Designing a minibinder against shikimate kinase

This site on shikimate kinase from Dehalococcoides mccartyi mixes greasy side chains with charged ones and with glycine-containing loops. A binder has to cover the nonpolar surface without stripping water from polar groups and leaving them unpaired. The binder here has 64 residues and three helices. All structures and changes in binding below are computed, not measured.

Target sequence: MKIKNNIALIGFMGAGKSSVSKLLSERLGKTLVSTDACIETREGLSIISIFKEKGEDYFRQMESRVLEDLCRQSGQIIDCGGGIVMRPPNLSLMRLNCLVIYLESRPEDLEARLKNHTNRPLYNAERLDKMLKLLESRLPLYRAAANITISTHNKSCHEVCEEIEDKLREYENTSG

Starting binder: MKDTADFDFREILEFLEEFEDFIEENKEEGLDLLEYLEKFMEENDYIFNSSDLYFAVIELFPDQ

The predicted pose of the binder on its target:
């Protein structure tokens, strides 16, 4: 399949989407765009200000509108906010207009890191559990949206980017 | 100055732990969560432009 529209990177917070997107944009010579940055520019407000003044539902509506506008263009690397998959119209837009790359974070890998990182068991255990549940709730949506899945476990952003490029070459060779 | 959109998972955990300490150290001010977050970001020269980090803060910290 030729990528005629865009490449979209999706994934949970901390998956390295921003770093990988920047490096991939440089290597492929494609325009880098961030959905969160586009929302801020469109609104003239920071993310915090948007949530304070207009709320979550408004933010999600803007996110969908920004994605729709970006999907009318081509030649982009789109760094997607981690919650962009929560709205079914967004999934449809991405699948129609983008090669979607999921930068995978697995709950067991995050759990191991969180347990080793903190010495505040009671408070941190509750927050760890909530974070893992948030990831688990999004996993089916990330997987449903993805054309290509790349594990980020124990990899640098350069290694992830090289794997993406390898997968893109495979995609071209097998679609011939 | 650090852009929170660039944070890896370890940096997010450190951010959340530092924010927790900040709230505890300043709890006598009686601010709401977003007021604490704004103050914390300003004092530490963080750029907060990650919607995921915002939702993590909201989900992980109880309402004051």
């Amino acid at each position: 399949m030729k990528i005629k529209n865009n490449i979209a990177l999706i994934g949970f917070m901390g998956a390295g989407k921003s770093s990988v997107s920047k490096l991939l944009s440089e290597r492929l010579g494609k325009t880098l765009v961030s959905t969160d940055a586009c929302i801020e520019t469109r609104e003239g407000l920071s993310i915090i200000s948007i949530f304070k003044e207009k709320g979550e539902d408004y933010f999600r509506q803007m996110e969908s509108r920004v994605l729709e506008d970006l999907c009318r263009q081509s030649g982009q690397i789109i760094d997607c906010g981690g919650g962009i998959v929560m709205r079914p119209p967004n999934l449809s837009l991405m699948r129609l207009n983008c090669l979607v790359i999921y930068l995978e974070s697995r709950p067991e890998d995050l759990e191991a890191r969180l347990k080793n990182h903190t010495n505040r068991p009671l408070y941190n255990a509750e927050r760890l559990d909530k974070m893992l549940k948030l990831l688990e709730s999004r996993l089916p949506l990330y997987r449903a949206a993805a054309n290509i899945t790349i594990s980020t476990h124990n990899k640098s952003c350069h290694e992830v980017c090289e794997e993406i490029e390898d997968k893109l070459r495979e995609y071209e060779n097998t679609s011939g | 100055m650090k852009d929170t959109a660039d944070f890896d998972f370890r940096e997010i955990l450190e951010f959340l732990e530092e924010f927790e300490d900040f709230i505890e150290e300043n709890k006598e001010e009686g601010l709401d969560l977003l007021e604490y977050l704004e103050k914390f970001m300003e004092e530490n020269d963080y750029i907060f432009n990650s919607s995921d980090l915002y939702f993590a803060v909201i989900e992980l910290f109880p309402d004051q």

Round 1 makes P62G at a binder loop proline with no steady target contact. Predicted binding is unchanged. Glycine finds no partner either, and the starting design remains the incumbent, the best version so far.

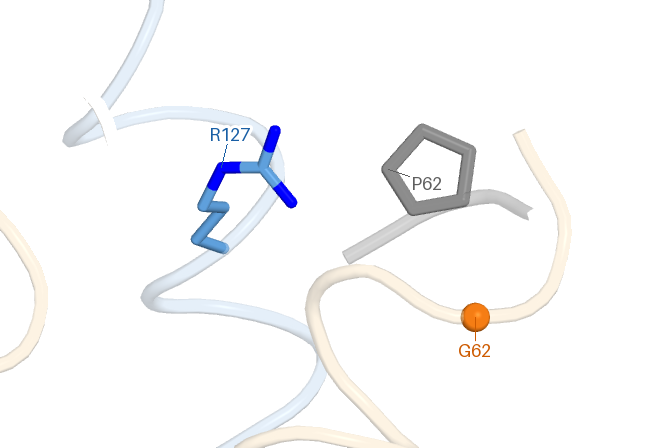
P62G near target Arg127, with the old side chain gray, the new one orange and target residues blue. Here and below, any dashes link polar atoms that lie close in one sampled model; the description keeps to bonds found in a majority of the models.

Round 2 pairs I12P with L60E. Binder Ile12 rests on target Met13, while Leu60 lies against target Arg127, Lys130 and Met131. The pair is predicted to diminish binding. No reliable pose emerges; proline may disrupt the first helix, but its effect cannot be separated from the glutamate's.

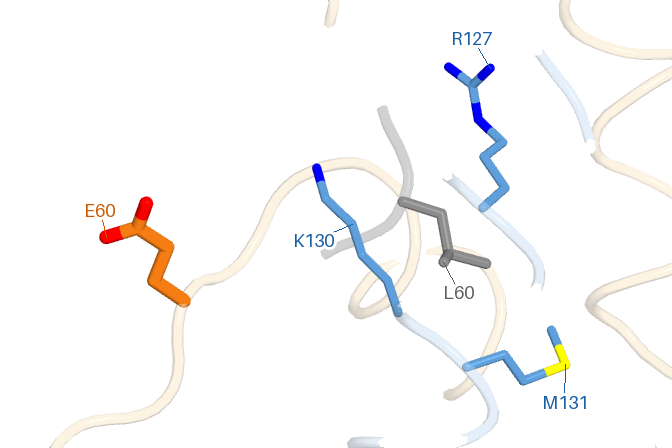
L60E laid onto the earlier pose, with target Arg127, Lys130 and Met131.

Round 3 tries I12T and L13F, where the old residues touch target Met13 and target Leu114 and His117, respectively. The variant ranks about level. Thr12 loses its contact, while Phe13 reaches further, to target residues including Leu128 and Met131, so loss and gain may cancel.

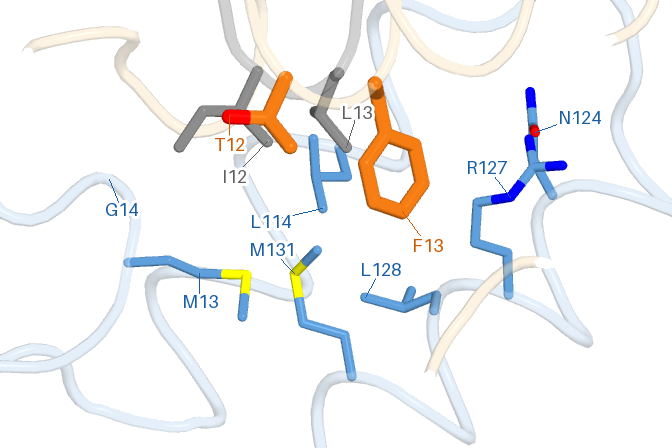
I12T and L13F with target residues including Met13, Leu114, Leu128 and Met131.

In round 4, F7T replaces a loop residue that only grazes target Gly14. It is predicted to be harmless. Threonine makes no lasting contact, suggesting that the ring contributes little.

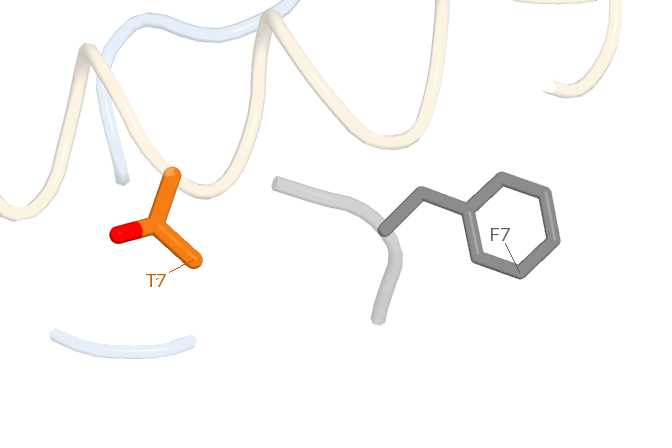
F7T, with the old binder laid onto the new pose.

Round 5 combines D6E and F48K. Binder Asp6 hydrogen-bonds to target Ser18 and pairs with Lys22, and binder Phe48 leans on target Ile48. Predicted affinity is about the same. The binder shifts, Glu6 meets target Arg113, and Lys48 has no steady partner. Fresh contacts elsewhere may compensate.

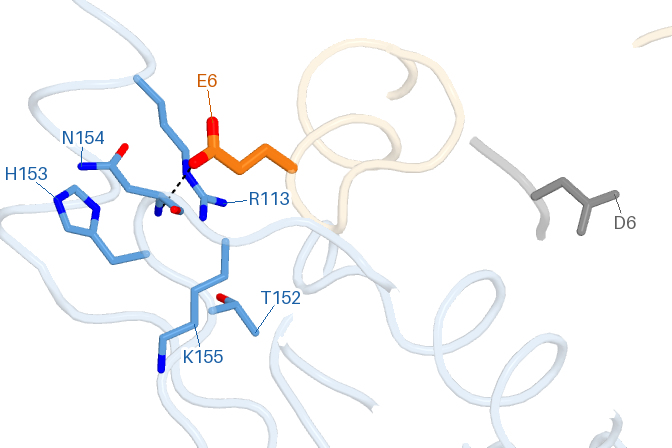
D6E near target Arg113 and Asn154, with the old binder laid onto the new pose.

Round 6, A56L, enlarges a third-helix residue sitting on target Met13. Predicted binding holds steady. Leucine also reaches target Met131, so there seems to be room here but little reward for filling it.

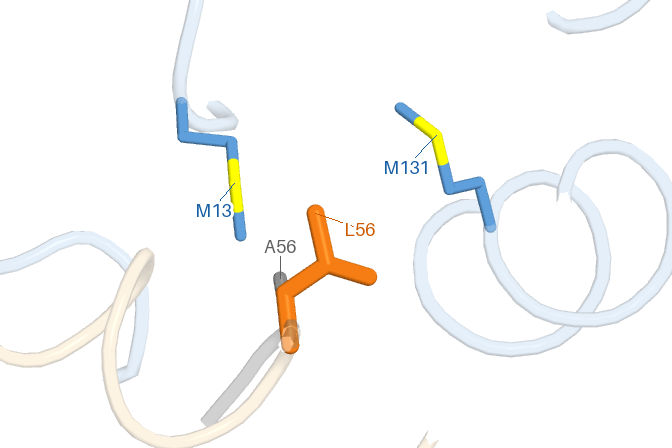
A56L with target Met13 and Met131.

Round 7 brings L37V and S50K. Binder Leu37 contacts target Ile48, and Ser50 brushes target Asp36 and Ile47. This variant ranks lower. Val37 keeps its contact and Lys50 gains a salt bridge to target Glu40, but the pose moves and binder Phe9 leaves target Met131. The rearrangement may cost more than the bridge returns, and either replacement could cause it.

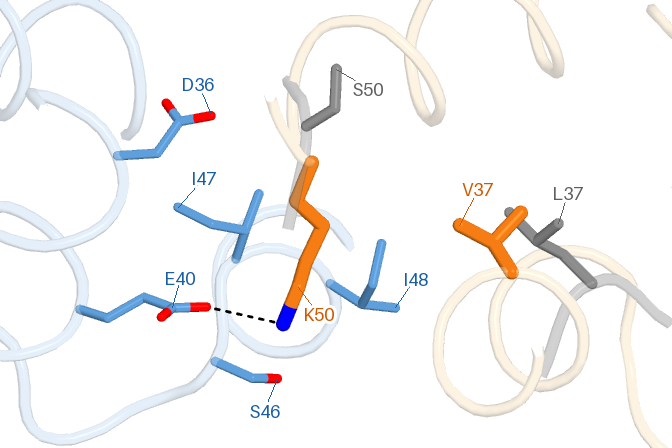
L37V and S50K with target Asp36, Glu40, Ile47 and Ile48.

Round 8 makes D21E and E38W at residues that form salt bridges with target Arg120 and Lys52, respectively. Predicted binding is unchanged. Both bridges disappear, while Trp38 keeps the old contact with target Ile48. These ion pairs may be worth little because water competes for the charges.

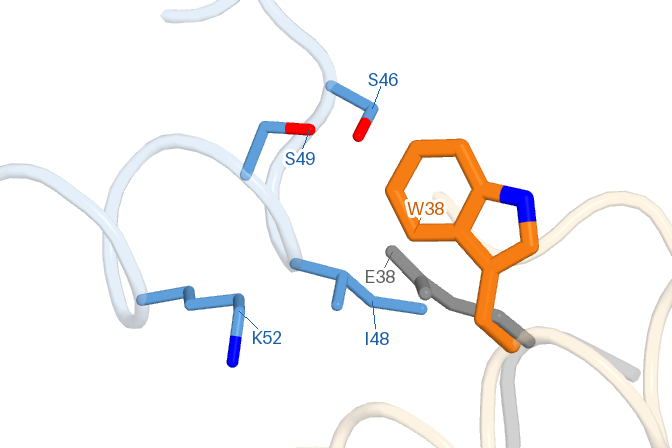
E38W with target Ser46, Ile48, Ser49 and Lys52.

Round 9 joins I12S, at the contact with target Met13, to F55P, whose old ring touches target Phe51, Glu56, Phe59 and Arg60. Together they are predicted to be harmful. The complex cannot be modelled with confidence. Proline lacks the backbone NH that a helix uses, making it a plausible cause, though the serine may contribute.

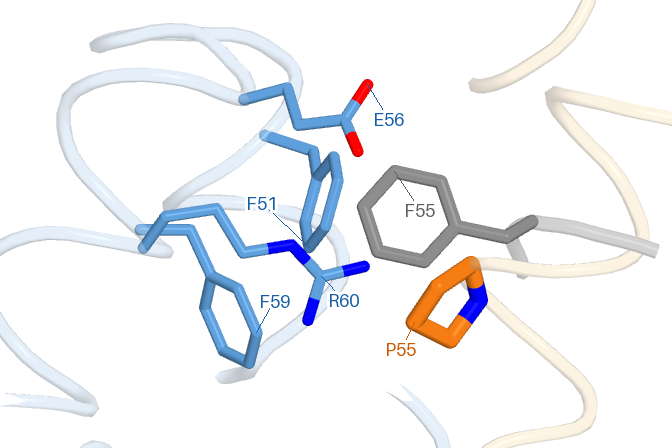
F55P with target Phe51, Glu56, Phe59 and Arg60.

Round 10 tests L34Y, where the second helix meets target Lys52. It is predicted to boost binding and becomes the incumbent. Tyr34 keeps that contact, perhaps giving the lysine's carbon chain a broader face to lie on. Elsewhere, binder Asp52 and Leu53 gain interactions with target Met13 while salt bridges to target Lys17 and Lys52 are lost, so the benefit may be partly indirect.

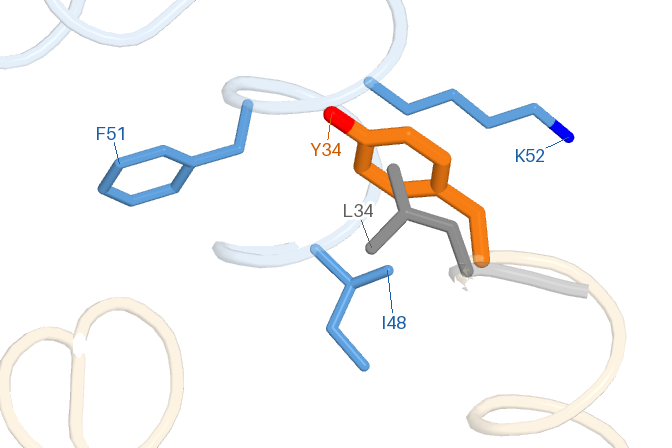
L34Y with target Ile48, Phe51 and Lys52.

Round 11 adds L13F and E38F to that design. Binder Leu13 touches target Leu114 and His117, and Glu38 now only skims target Ile48 and Ser49. The variant ranks alongside the incumbent. Phe13 trades target His117 for Leu128 and Met131, apparently an even exchange, and Phe38 finds no steady partner.

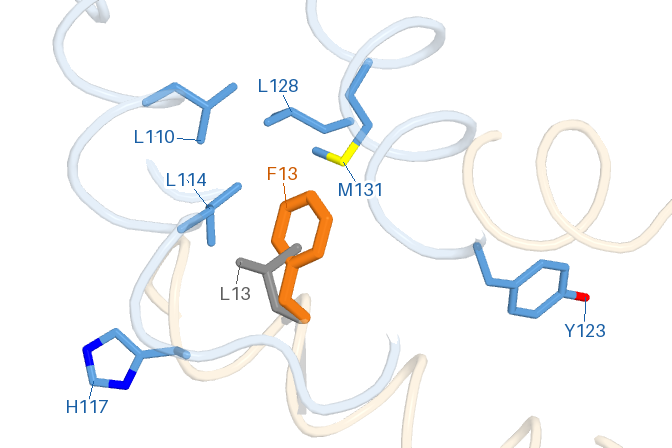
L13F with target residues including Leu114, His117, Leu128 and Met131.

Round 12 introduces L16F and S51R. Binder Leu16 scarcely reaches target Met131, whereas Ser51 hydrogen-bonds to target Asp36 through both backbone and side chain and touches Phe59. Predicted affinity is far lower, with no trustworthy pose. Arginine is probably too large for the serine's niche, although the two replacements are not tested separately.

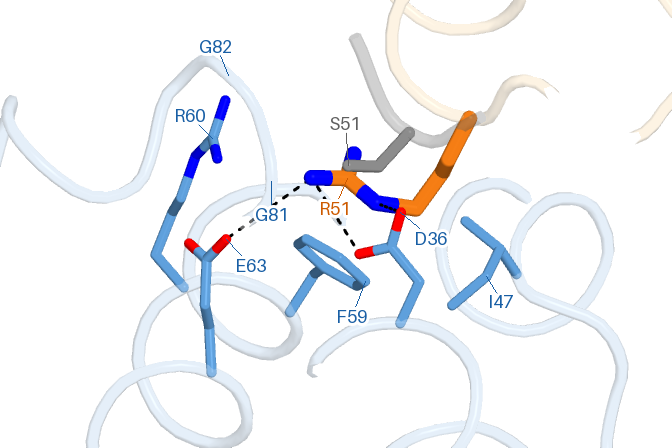
S51R with target residues including Asp36, Phe59 and Arg60.

Round 13 tries D21Q and F55D. Binder Asp21 pairs with target Arg120, and Phe55 now lies on target Glu56 and Leu134. The combination is predicted to be harmless. Gln21 loses its bridge, while Asp55 pairs with target Arg60 and Arg138. Those attractions may offset the lost ring and repulsion from nearby target Glu56.

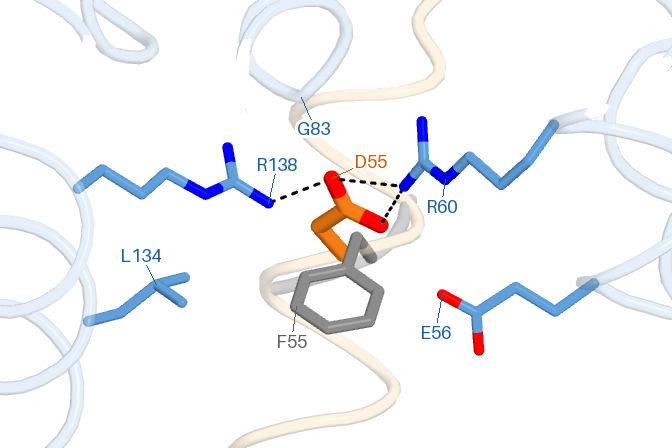
F55D with target Glu56, Arg60, Leu134 and Arg138.

Round 14 places F7R at the glancing contact with target Gly14. Predicted binding is reduced. Arg7 has no stable partner, and binder Asp6 loses its hold on target Ser18 and Lys22. Since threonine is tolerated here, arginine's charge or length is a likelier cause than the missing ring.

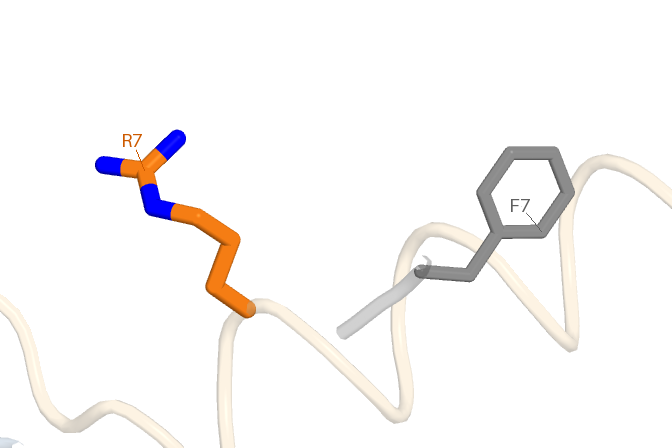
F7R, with the old binder superposed on the new pose.

Round 15 makes D52I. The aspartate nestles against target Met13 and Gly82, hydrogen-bonds to the Met13 backbone and pairs with target Arg138. The variant ranks far lower and yields no dependable pose. Isoleucine can make neither polar interaction, so it probably leaves those target groups unsatisfied.

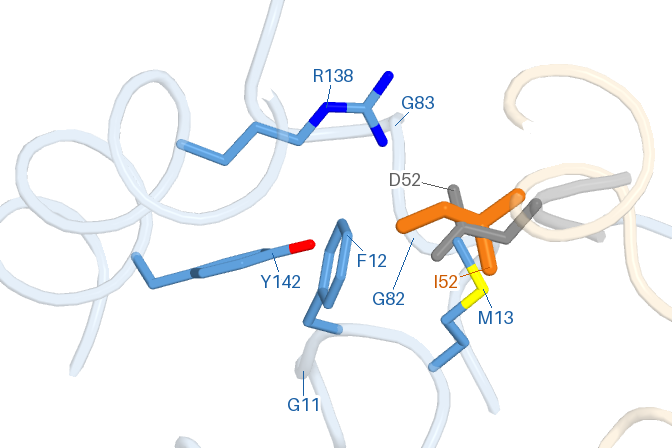
D52I with target residues including Met13, Gly82 and Arg138.

Round 16 combines Y54M and F55M. Binder Tyr54 covers target Ile48 and Phe51, while Phe55 touches target Glu56 and Leu134. Predicted binding is greatly improved, and both replacements join the incumbent. Met54 adds target Ile47 to the old contacts, and binder Met55 and Ile58 now meet target Phe51. Flexible chains may fit this patch better than rings, though neither methionine can be credited alone.

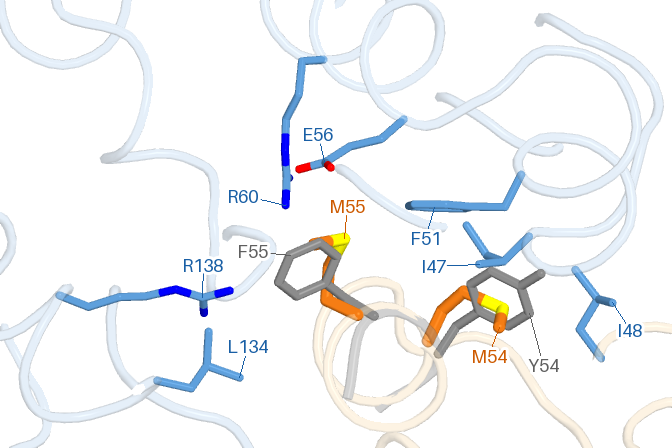
Y54M and F55M with target residues including Ile47, Ile48, Phe51 and Glu56.

Round 17 applies F7L and M41V at marginal contacts with target Gly14 and Ile48, respectively. The pair is predicted to be helpful and is carried forward. Both new residues remain at the fringe, and the contacts do not explain the gain.

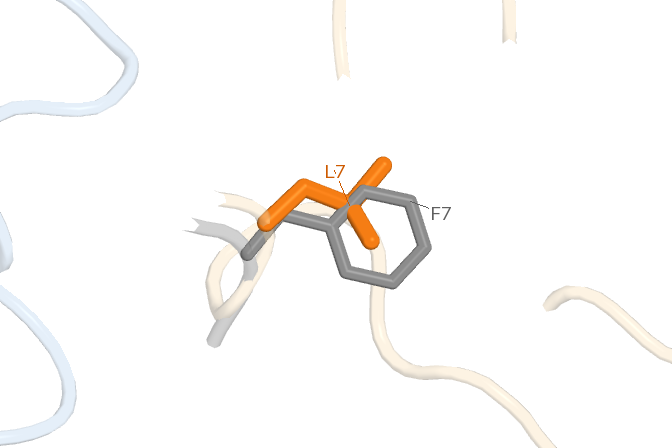
F7L in close-up.

Round 18 tests D6K and M55E. Binder Asp6 engages target Ser18 and Lys22, and Met55 touches target Phe51 and Glu56. Predicted affinity stays level. Lys6 only grazes the old partners, while Glu55 keeps target Phe51 and bridges to Arg60 and Arg138. Those gains may be offset by the lost Asp6 bonds and the like charge of target Glu56.

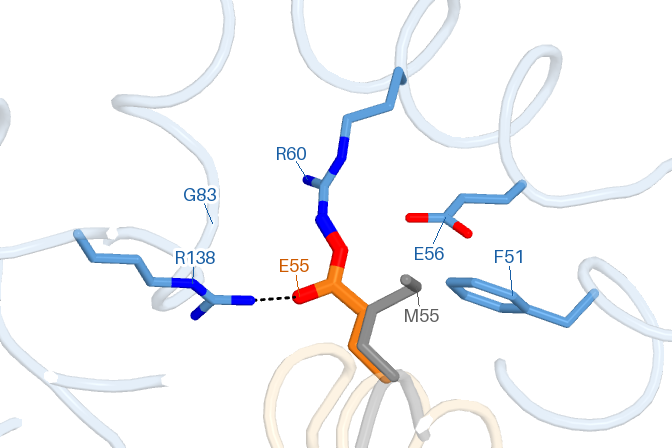
M55E with target Phe51, Glu56, Arg60 and Arg138.

Round 19 makes E14W and L60V. Binder Glu14 has no steady contact, and Leu60 rests on target Arg127 and Lys130. Predicted binding is unchanged. Trp14 stays off the target and Val60 keeps only Arg127, suggesting that a smaller nonpolar residue suffices.

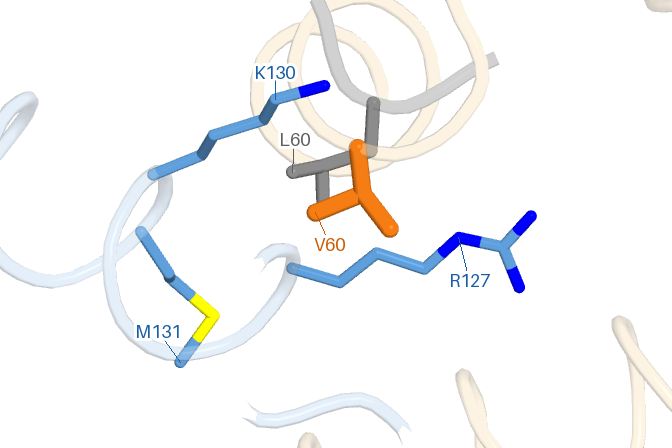
L60V with target Arg127, Lys130 and Met131.

The best design overall is the one from round 17, carrying F7L, L34Y, M41V, Y54M and F55M. It ranks far higher than the start, and its interface is predicted with confidence.

Final binder: MKDTADLDFREILEFLEEFEDFIEENKEEGLDLYEYLEKFVEENDYIFNSSDLMMAVIELFPDQ

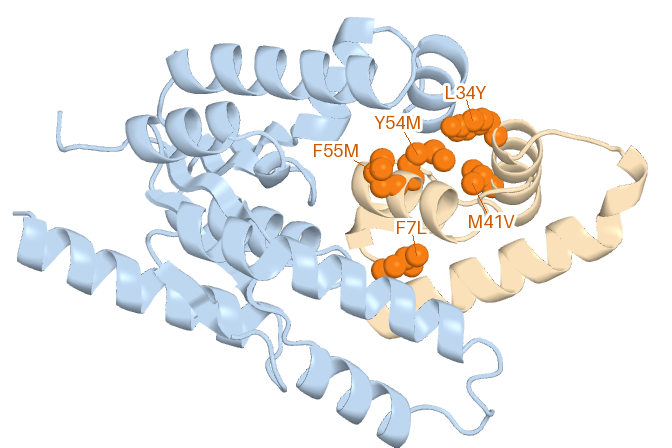
The final complex, with the target pale blue, the binder pale orange and side chains that differ from the start as orange spheres.

The predictions favor a compact polar anchor with nonpolar packing on either side. Binder Asp52 has the clearest support, joining the target's Met13 backbone and Arg138, and a small hydrogen-bonding residue such as Ser51 appears to suit target Asp36. On one side, the target patch of Ile47, Ile48, Phe51 and Lys52 is best served by tyrosine at binder position 34 and the methionine pair at 54 and 55, although 55 also accepts an acid in the combinations tried. On the other, binder Phe9, Ile12, Leu13, Leu53 and Ala56 cover the surface around target Met13, Leu114 and Met131, where extra bulk at 13 or 56 brings no predicted gain.

The outlying salt bridges from binder positions 6, 21 and 38 look negotiable. The predictions argue against a hydrophobic replacement for Asp52 and against arginine at 7. With less certainty, because the replacements come in pairs, they also disfavor long basic residues at 50 or 51 and proline within the contacting helices.